Mutations in a minibinder against a bacterial cytoplasmic protein

The target is a cytoplasmic protein from bacteria, possibly just one domain of it.

Target sequence: MEALFDPRDLLELAAARMPFGKYRGWLLIDLPEPYVVWFARQGFPEGKLGRMLQALYEIKANGLEALFDPLREPFRPHEKRR

Starting binder sequence: NELFEEVKAAAKKIAKKVLKKIKNEGFSAGANAAEAKNLKKVAKKLAAGDYGDDEEALLNDADMFLYYLGQLIDDPEEFISELRPRIEELENQ

The two are predicted to dock like this:
Amino acid sequence: MEALFDPRDLLELAAARMPFGKYRGWLLIDLPEPYVVWFARQGFPEGKLGRMLQALYEIKANGLEALFDPLREPFRPHEKRR
Amino acid sequence: NELFEEVKAAAKKIAKKVLKKIKNEGFSAGANAAEAKNLKKVAKKLAAGDYGDDEEALLNDADMFLYYLGQLIDDPEEFISELRPRIEELENQ
């Protein structure tokens, strides 16, 4: 997965939000796996969003979600305070 | 579900109007090519109306359609104002 070898692309994926649908406004990396799988069956959109969703699908399919752990920012406005 | 069938029919009607507008007038100046393809593809799916009873697919496609429509089509408010309230009503039932 070439996207995983470019830190800028992985950082972009970790910060991106879903622009439409049931999970509009959610971080892509927080999307439920069944929803991402459903997208894979329907076909990913063209362009940047589609490439990010495809990368997310591949990461989840290969059990690589821990790659996101160090990419989550310490201060995110929507995150619960510790 | 009568609301579901109403939303499906409304989405089909509006999608057909948008496809006709695209054919006659094209996209807004500077429209992103990939996003334009996304709009045409989802509009064609909505216009075909082959959702059966799959409410989630209809709502996802309709909201995707409104998202791209608002960015890529001139004077989009007439289409958005007709369809968005019906989508929201179905989402909240």
């Amino acid at each position: 997965m070439e996207a995983l070898f470019d830190p800028r692309d992985l950082l972009e994926l970790a910060a991106a939000r879903m622009p439409f649908g049931k999970y509009r406004g959610w971080l892509l990396i927080d999307l439920p796996e069944p929803y991402v799988v459903w997208f894979a069956r329907q076909g990913f959109p063209e362009g940047k969003l589609g490439r990010m969703l495809q990368a997310l699908y591949e990461i989840k399919a290969n059990g690589l979600e821990a790659l996101f752990d160090p990419l989550r920012e310490p201060f995110r406005p929507h995150e619960k305070r510790r | 579900n009568e609301l579901f069938e109403e939303v499906k029919a409304a989405a089909k009607k509006i999608a057909k109007k948008v496809l006709k507008k695209i054919k006659n007038e094209g996209f807004s100046a500077g429209a992103n090519a990939a996003e334009a393809k996304n709009l045409k593809k989802v509009a064609k799916k909505l216009a075909a109306g082959d959702y059966g009873d799959d409410e989630e697919a209809l709502l996802n496609d309709a909201d995707m359609f409104l998202y791209y429509l608002g960015q890529l089509i001139d004077d989009p408010e007439e289409f958005i104002s007709e369809l968005r309230p019906r989508i929201e009503e179905l989402e909240n039932q």

All structures and binding changes here come from a model's prediction for each variant, and none is measured.

The first variant changes D to H at position 63, in the binder's third helix. D63 rests against target F20, hydrogen bonds to the backbone of target G21 and forms a salt bridge with target R24. The variant is likely a poorer binder than the starting design, which remains the current lead. H63 keeps only a contact with G21, and losing the charge pair and hydrogen bond probably explains the drop.

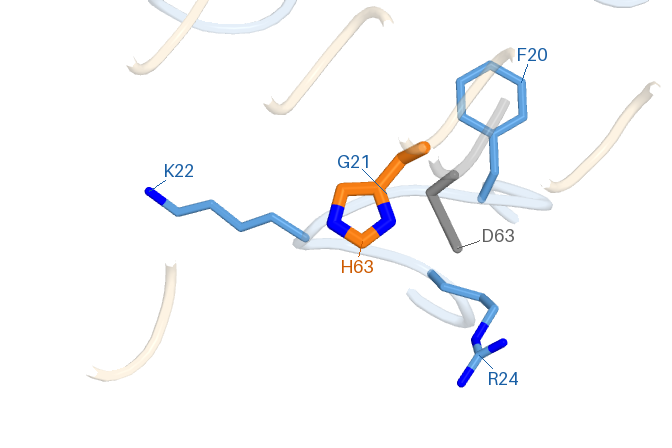
D to H at position 63 with target F20, G21, K22 and R24; close-ups show the old side chain in gray, the new one in orange and target residues in blue. Dashes in these pictures mark polar contacts in a single prediction; some don't hold up in repeat predictions, and the text doesn't count them.

In the second helix, K to R at position 41 replaces a lysine with no steady target contact. The interface is predicted to bind about as before, so K41 stays. R41 hydrogen bonds to the backbone of target Q42, but that bond apparently adds little.

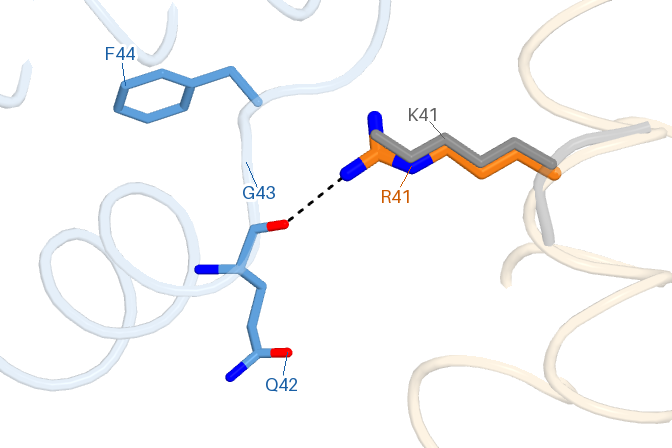
K to R at position 41 with target Q42, G43 and F44.

M to F at position 64 alters a third-helix residue nestled against target F20 and F39. Predicted affinity falls sharply, and the mutation is dropped. The model cannot place this variant reliably, so its contacts are unknown. A rigid ring may not fit where a flexible methionine does.

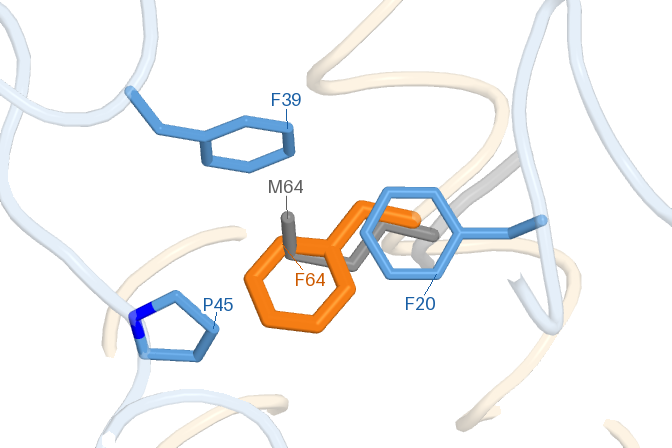
M to F at position 64 with target F20, F39 and P45.

One turn away, N to R at position 60 replaces a residue that hydrogen bonds to target Y35 and lies against target W38. The model says this greatly weakens the interface, and N60 is kept. No dependable binding arrangement emerges, perhaps because a long, charged side chain is hard to accommodate among these rings.

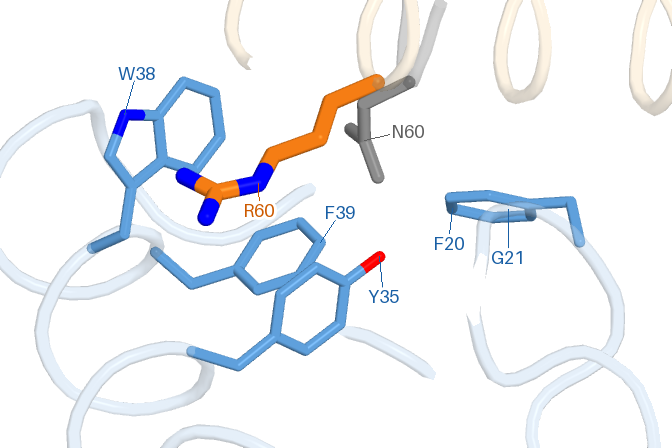
N to R at position 60 with target F20, G21, Y35, W38 and F39.

Y to F at position 68 removes the hydroxyl from a third-helix ring that touches target F20. This is likely a poorer binder than the current lead, which stands. F68 still touches F20, so the contacts do not explain the loss.

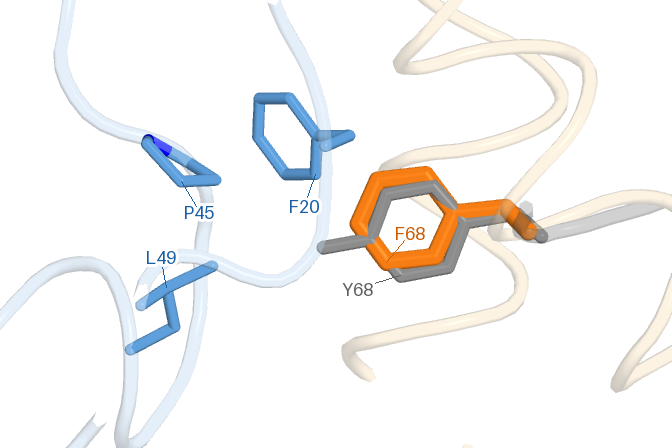
Y to F at position 68 with target F20, P45 and L49.

N to K at position 38 changes a second-helix residue that sits against target loop residues P45 and E46 and hydrogen bonds to the E46 backbone. The variant is predicted to bind far worse and is set aside. Its position on the target is uncertain. The short amide probably anchors the loop in a way lysine cannot, even with an opposite charge nearby.

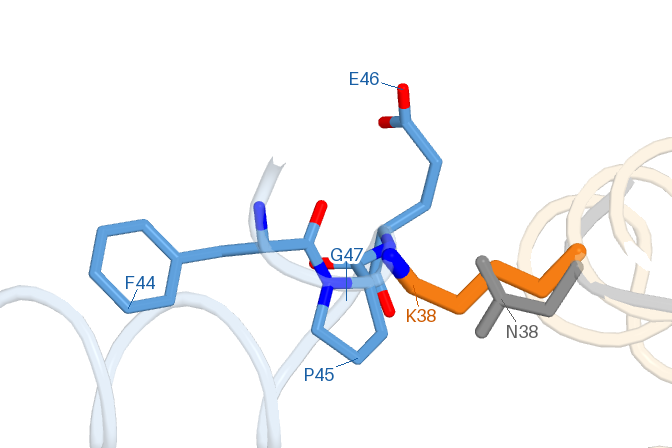
N to K at position 38, laid onto the earlier design's pose, with target F44, P45, E46 and G47.

Next door, K to R at position 37 replaces a lysine that leans on target E46. Predicted affinity improves, and this variant becomes the current lead. R37 keeps the contact and adds a salt bridge to E46, plausibly because its broad guanidinium group meets the carboxylate more readily.

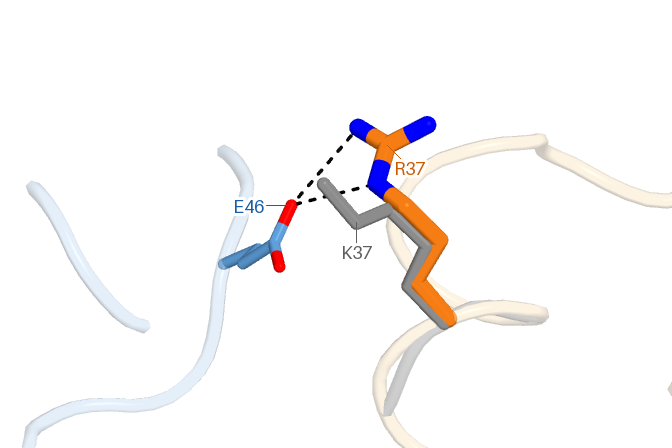
K to R at position 37 with target E46.

E to Y at position 56, near the start of the third helix, replaces a glutamate that only grazes target K22 in the current lead. The model says the interface weakens, so E56 remains. Y56 lies against target Y35 and W38, and binder K41 gains a salt bridge to target E46. These added contacts do not account for the poorer result.

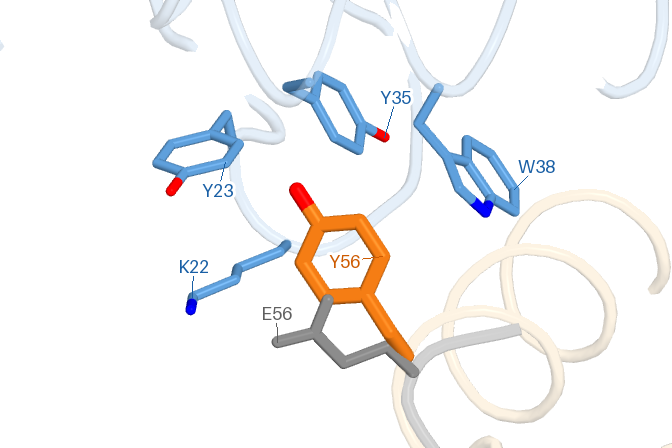
E to Y at position 56 with target K22, Y23, Y35 and W38.

D to H at position 63 returns, now with R37 in the binder. D63 touches target F20 and G21, with the same hydrogen bond and salt bridge to target R24 as before. The variant is again likely a poorer binder and is not kept. H63 touches only G21, which again suggests that the lost polar contacts matter in this arrangement.

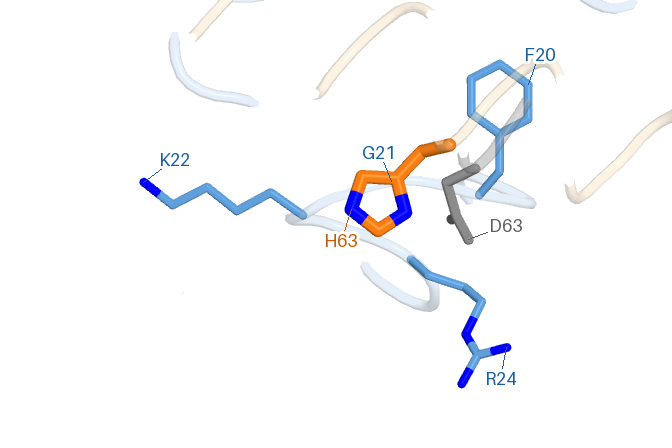
D to H at position 63 with target F20, G21, K22 and R24.

D to L at position 61 changes a third-helix residue with no lasting target contact. The interface is predicted to bind better, making this the current lead. L61 settles against target W38, and a nonpolar side chain probably suits that ring better than a carboxylate does. Other contacts shift too: binder K41 forms a salt bridge with target E46, and binder K45 hydrogen bonds to the backbone of target Q42. Meanwhile binder N60 loses its hydrogen bond to target Y35, and binder D63 loses both its hydrogen bond and its salt bridge. The gain may therefore reflect the whole rearrangement.

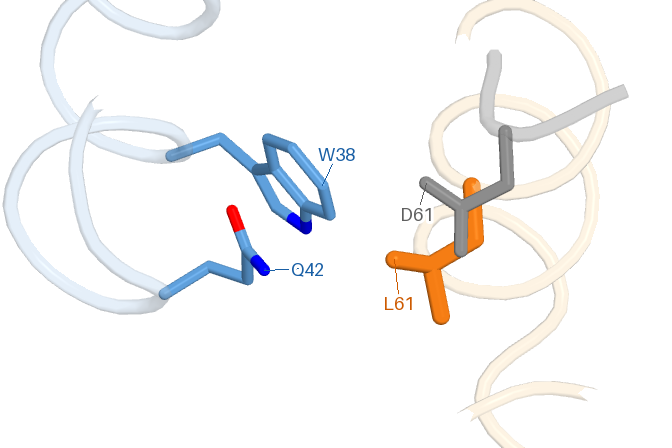
D to L at position 61 with target W38 and Q42.

M to V at position 64 shortens a side chain that now touches target F20, W38 and F39. Predicted affinity drops steeply, and M64 stays. V64 reaches F20 and F39 but not W38, and a new hydrogen bond from binder K45 to target Q42 does not compensate. With both phenylalanine and valine faring badly, the site seems to need methionine's combination of reach and flexibility.

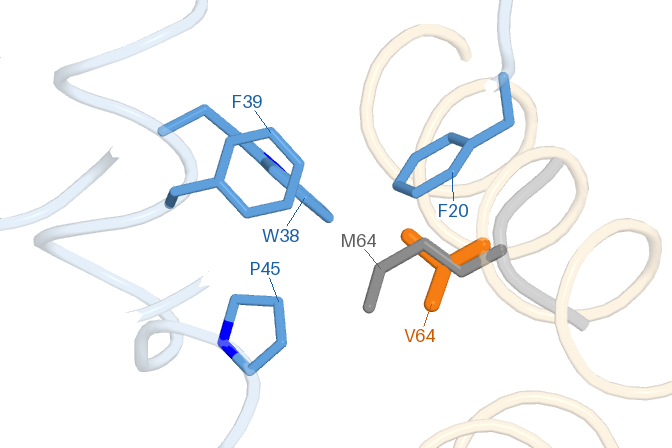
M to V at position 64 with target F20, W38, F39 and P45.

L to R at position 61 replaces the leucine resting on target W38. The model says the interface becomes much weaker, so L61 is retained. R61 still touches W38 and hydrogen bonds to target Q42. Binder M64 trades target F39 for P45, while binder Y68 regains contact with target F20. Like the original aspartate, arginine puts a charge beside W38, and it may also unsettle the packing around M64.

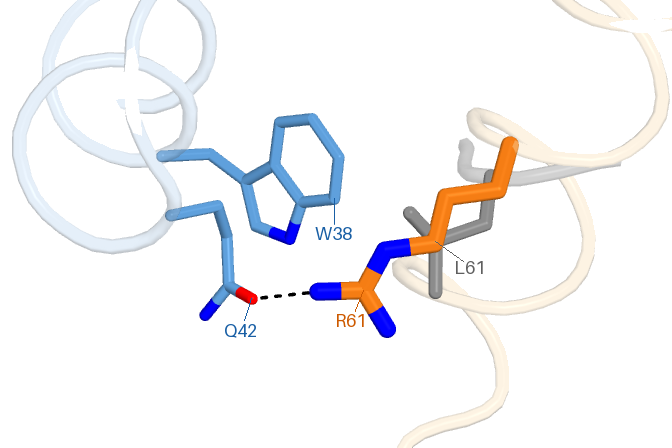
L to R at position 61 with target W38 and Q42.

A to L at position 34 enlarges a second-helix residue in contact with target E46. This is likely a poorer binder than the current lead and is dropped. L34 touches that same residue and gains no new partner, so its nonpolar bulk may simply crowd the charged loop.

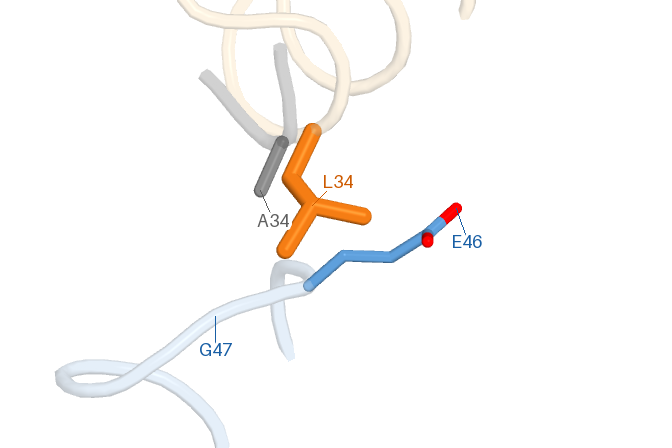
A to L at position 34 with target E46 and G47.

R to K at position 37 restores the original lysine in place of the arginine that lies against target E46 and forms a salt bridge with it. The interface is predicted to bind much the same, and the current lead keeps R37. K37 makes only marginal contact with E46. Binder K41 also pairs with E46 in the current lead, which may make the arginine less important than it was earlier.

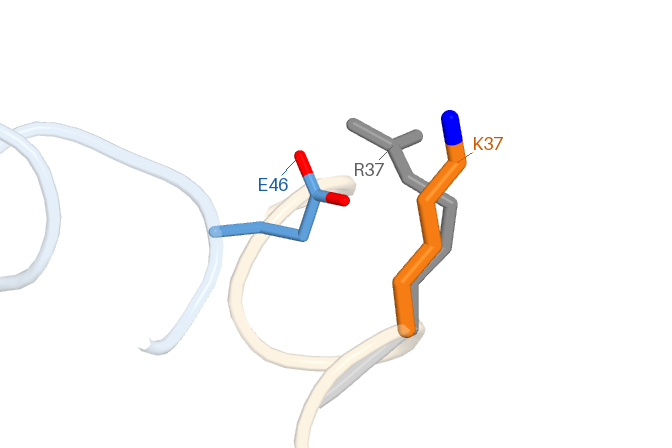
R to K at position 37 with target E46.

A to L at position 57 enlarges a third-helix residue that just brushes target W38. Predicted affinity is much lower, so A57 stays. L57 contacts target W38 and Q42, but touching more need not mean fitting better. Its bulk may keep the helix from sitting closely against the target.

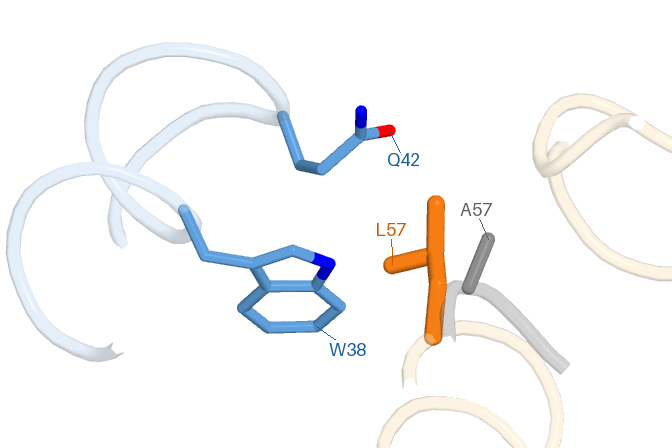
A to L at position 57 with target W38 and Q42.

E to Y at position 56 comes up again, this time with L61 in the binder and E56 only skimming target W38. The model says the interface strengthens, and the variant becomes the current lead. Y56 lies against target Y35 and W38, the same partners it had when it fared worse. The two backgrounds differ only at position 61, so the rearrangement that comes with leucine may let the tyrosine pack to advantage.

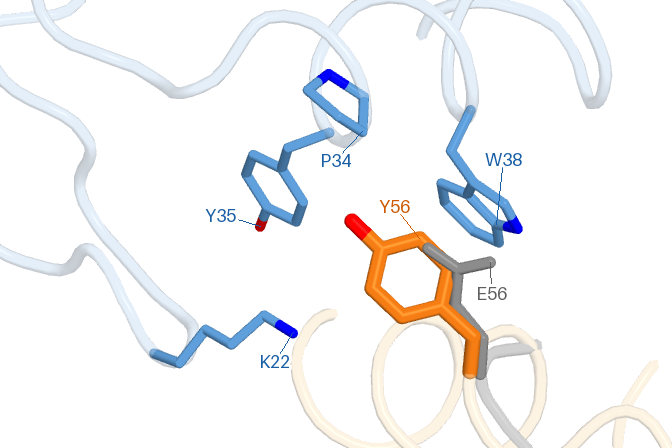
E to Y at position 56 with target K22, P34, Y35 and W38.

L to N at position 72 changes a third-helix residue with no consistent target contact. The variant is likely on par with the current lead, and L72 stays. N72 does not engage the target either, which fits a position outside the interface.

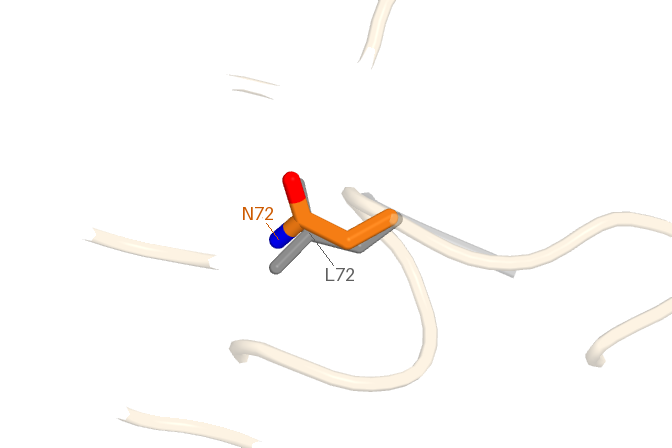
L to N at position 72, with no target residue close enough to be drawn.

The best design overall carries K to R at position 37, E to Y at position 56 and D to L at position 61. It is predicted to bind far better than the starting design, and the model is confident in its interface.

Final binder sequence: NELFEEVKAAAKKIAKKVLKKIKNEGFSAGANAAEARNLKKVAKKLAAGDYGDDEYALLNLADMFLYYLGQLIDDPEEFISELRPRIEELENQ

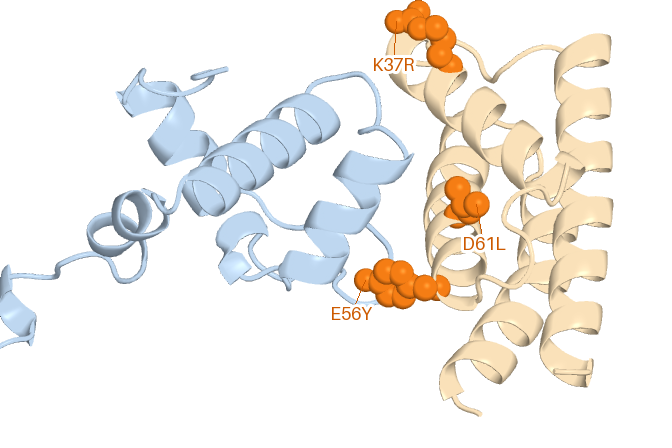
The final complex, with the target in pale blue, the binder in pale orange and the side chains that differ from the start as orange spheres.

The predictions favor a binder whose third helix fits the target's aromatic surface of F20, Y35, W38 and F39. On the binder, that means a flexible methionine at 64, a nonpolar leucine at 61, a compact asparagine at 60 and a small alanine at 57, with Y67 covering target P19 and F20. Tyrosine at 56 helps with L61 present and hurts with D61. Aspartate at 63 and tyrosine at 68 are preferred to histidine and phenylalanine, though both were tested only before L61 shifted the contacts.

Along the binder's second helix, the predictions favor asparagine at 38 to hold the backbone of target E46, positive side chains at 37 and 41 to pair with its carboxylate, and a small residue at 34. Binder K45 adds a hydrogen bond to the backbone of target Q42. They disfavor extra bulk at binder positions 34 and 57, lysine at 38, arginine at 60, either charged residue tried at 61, and a rigid ring or short branched side chain at 64.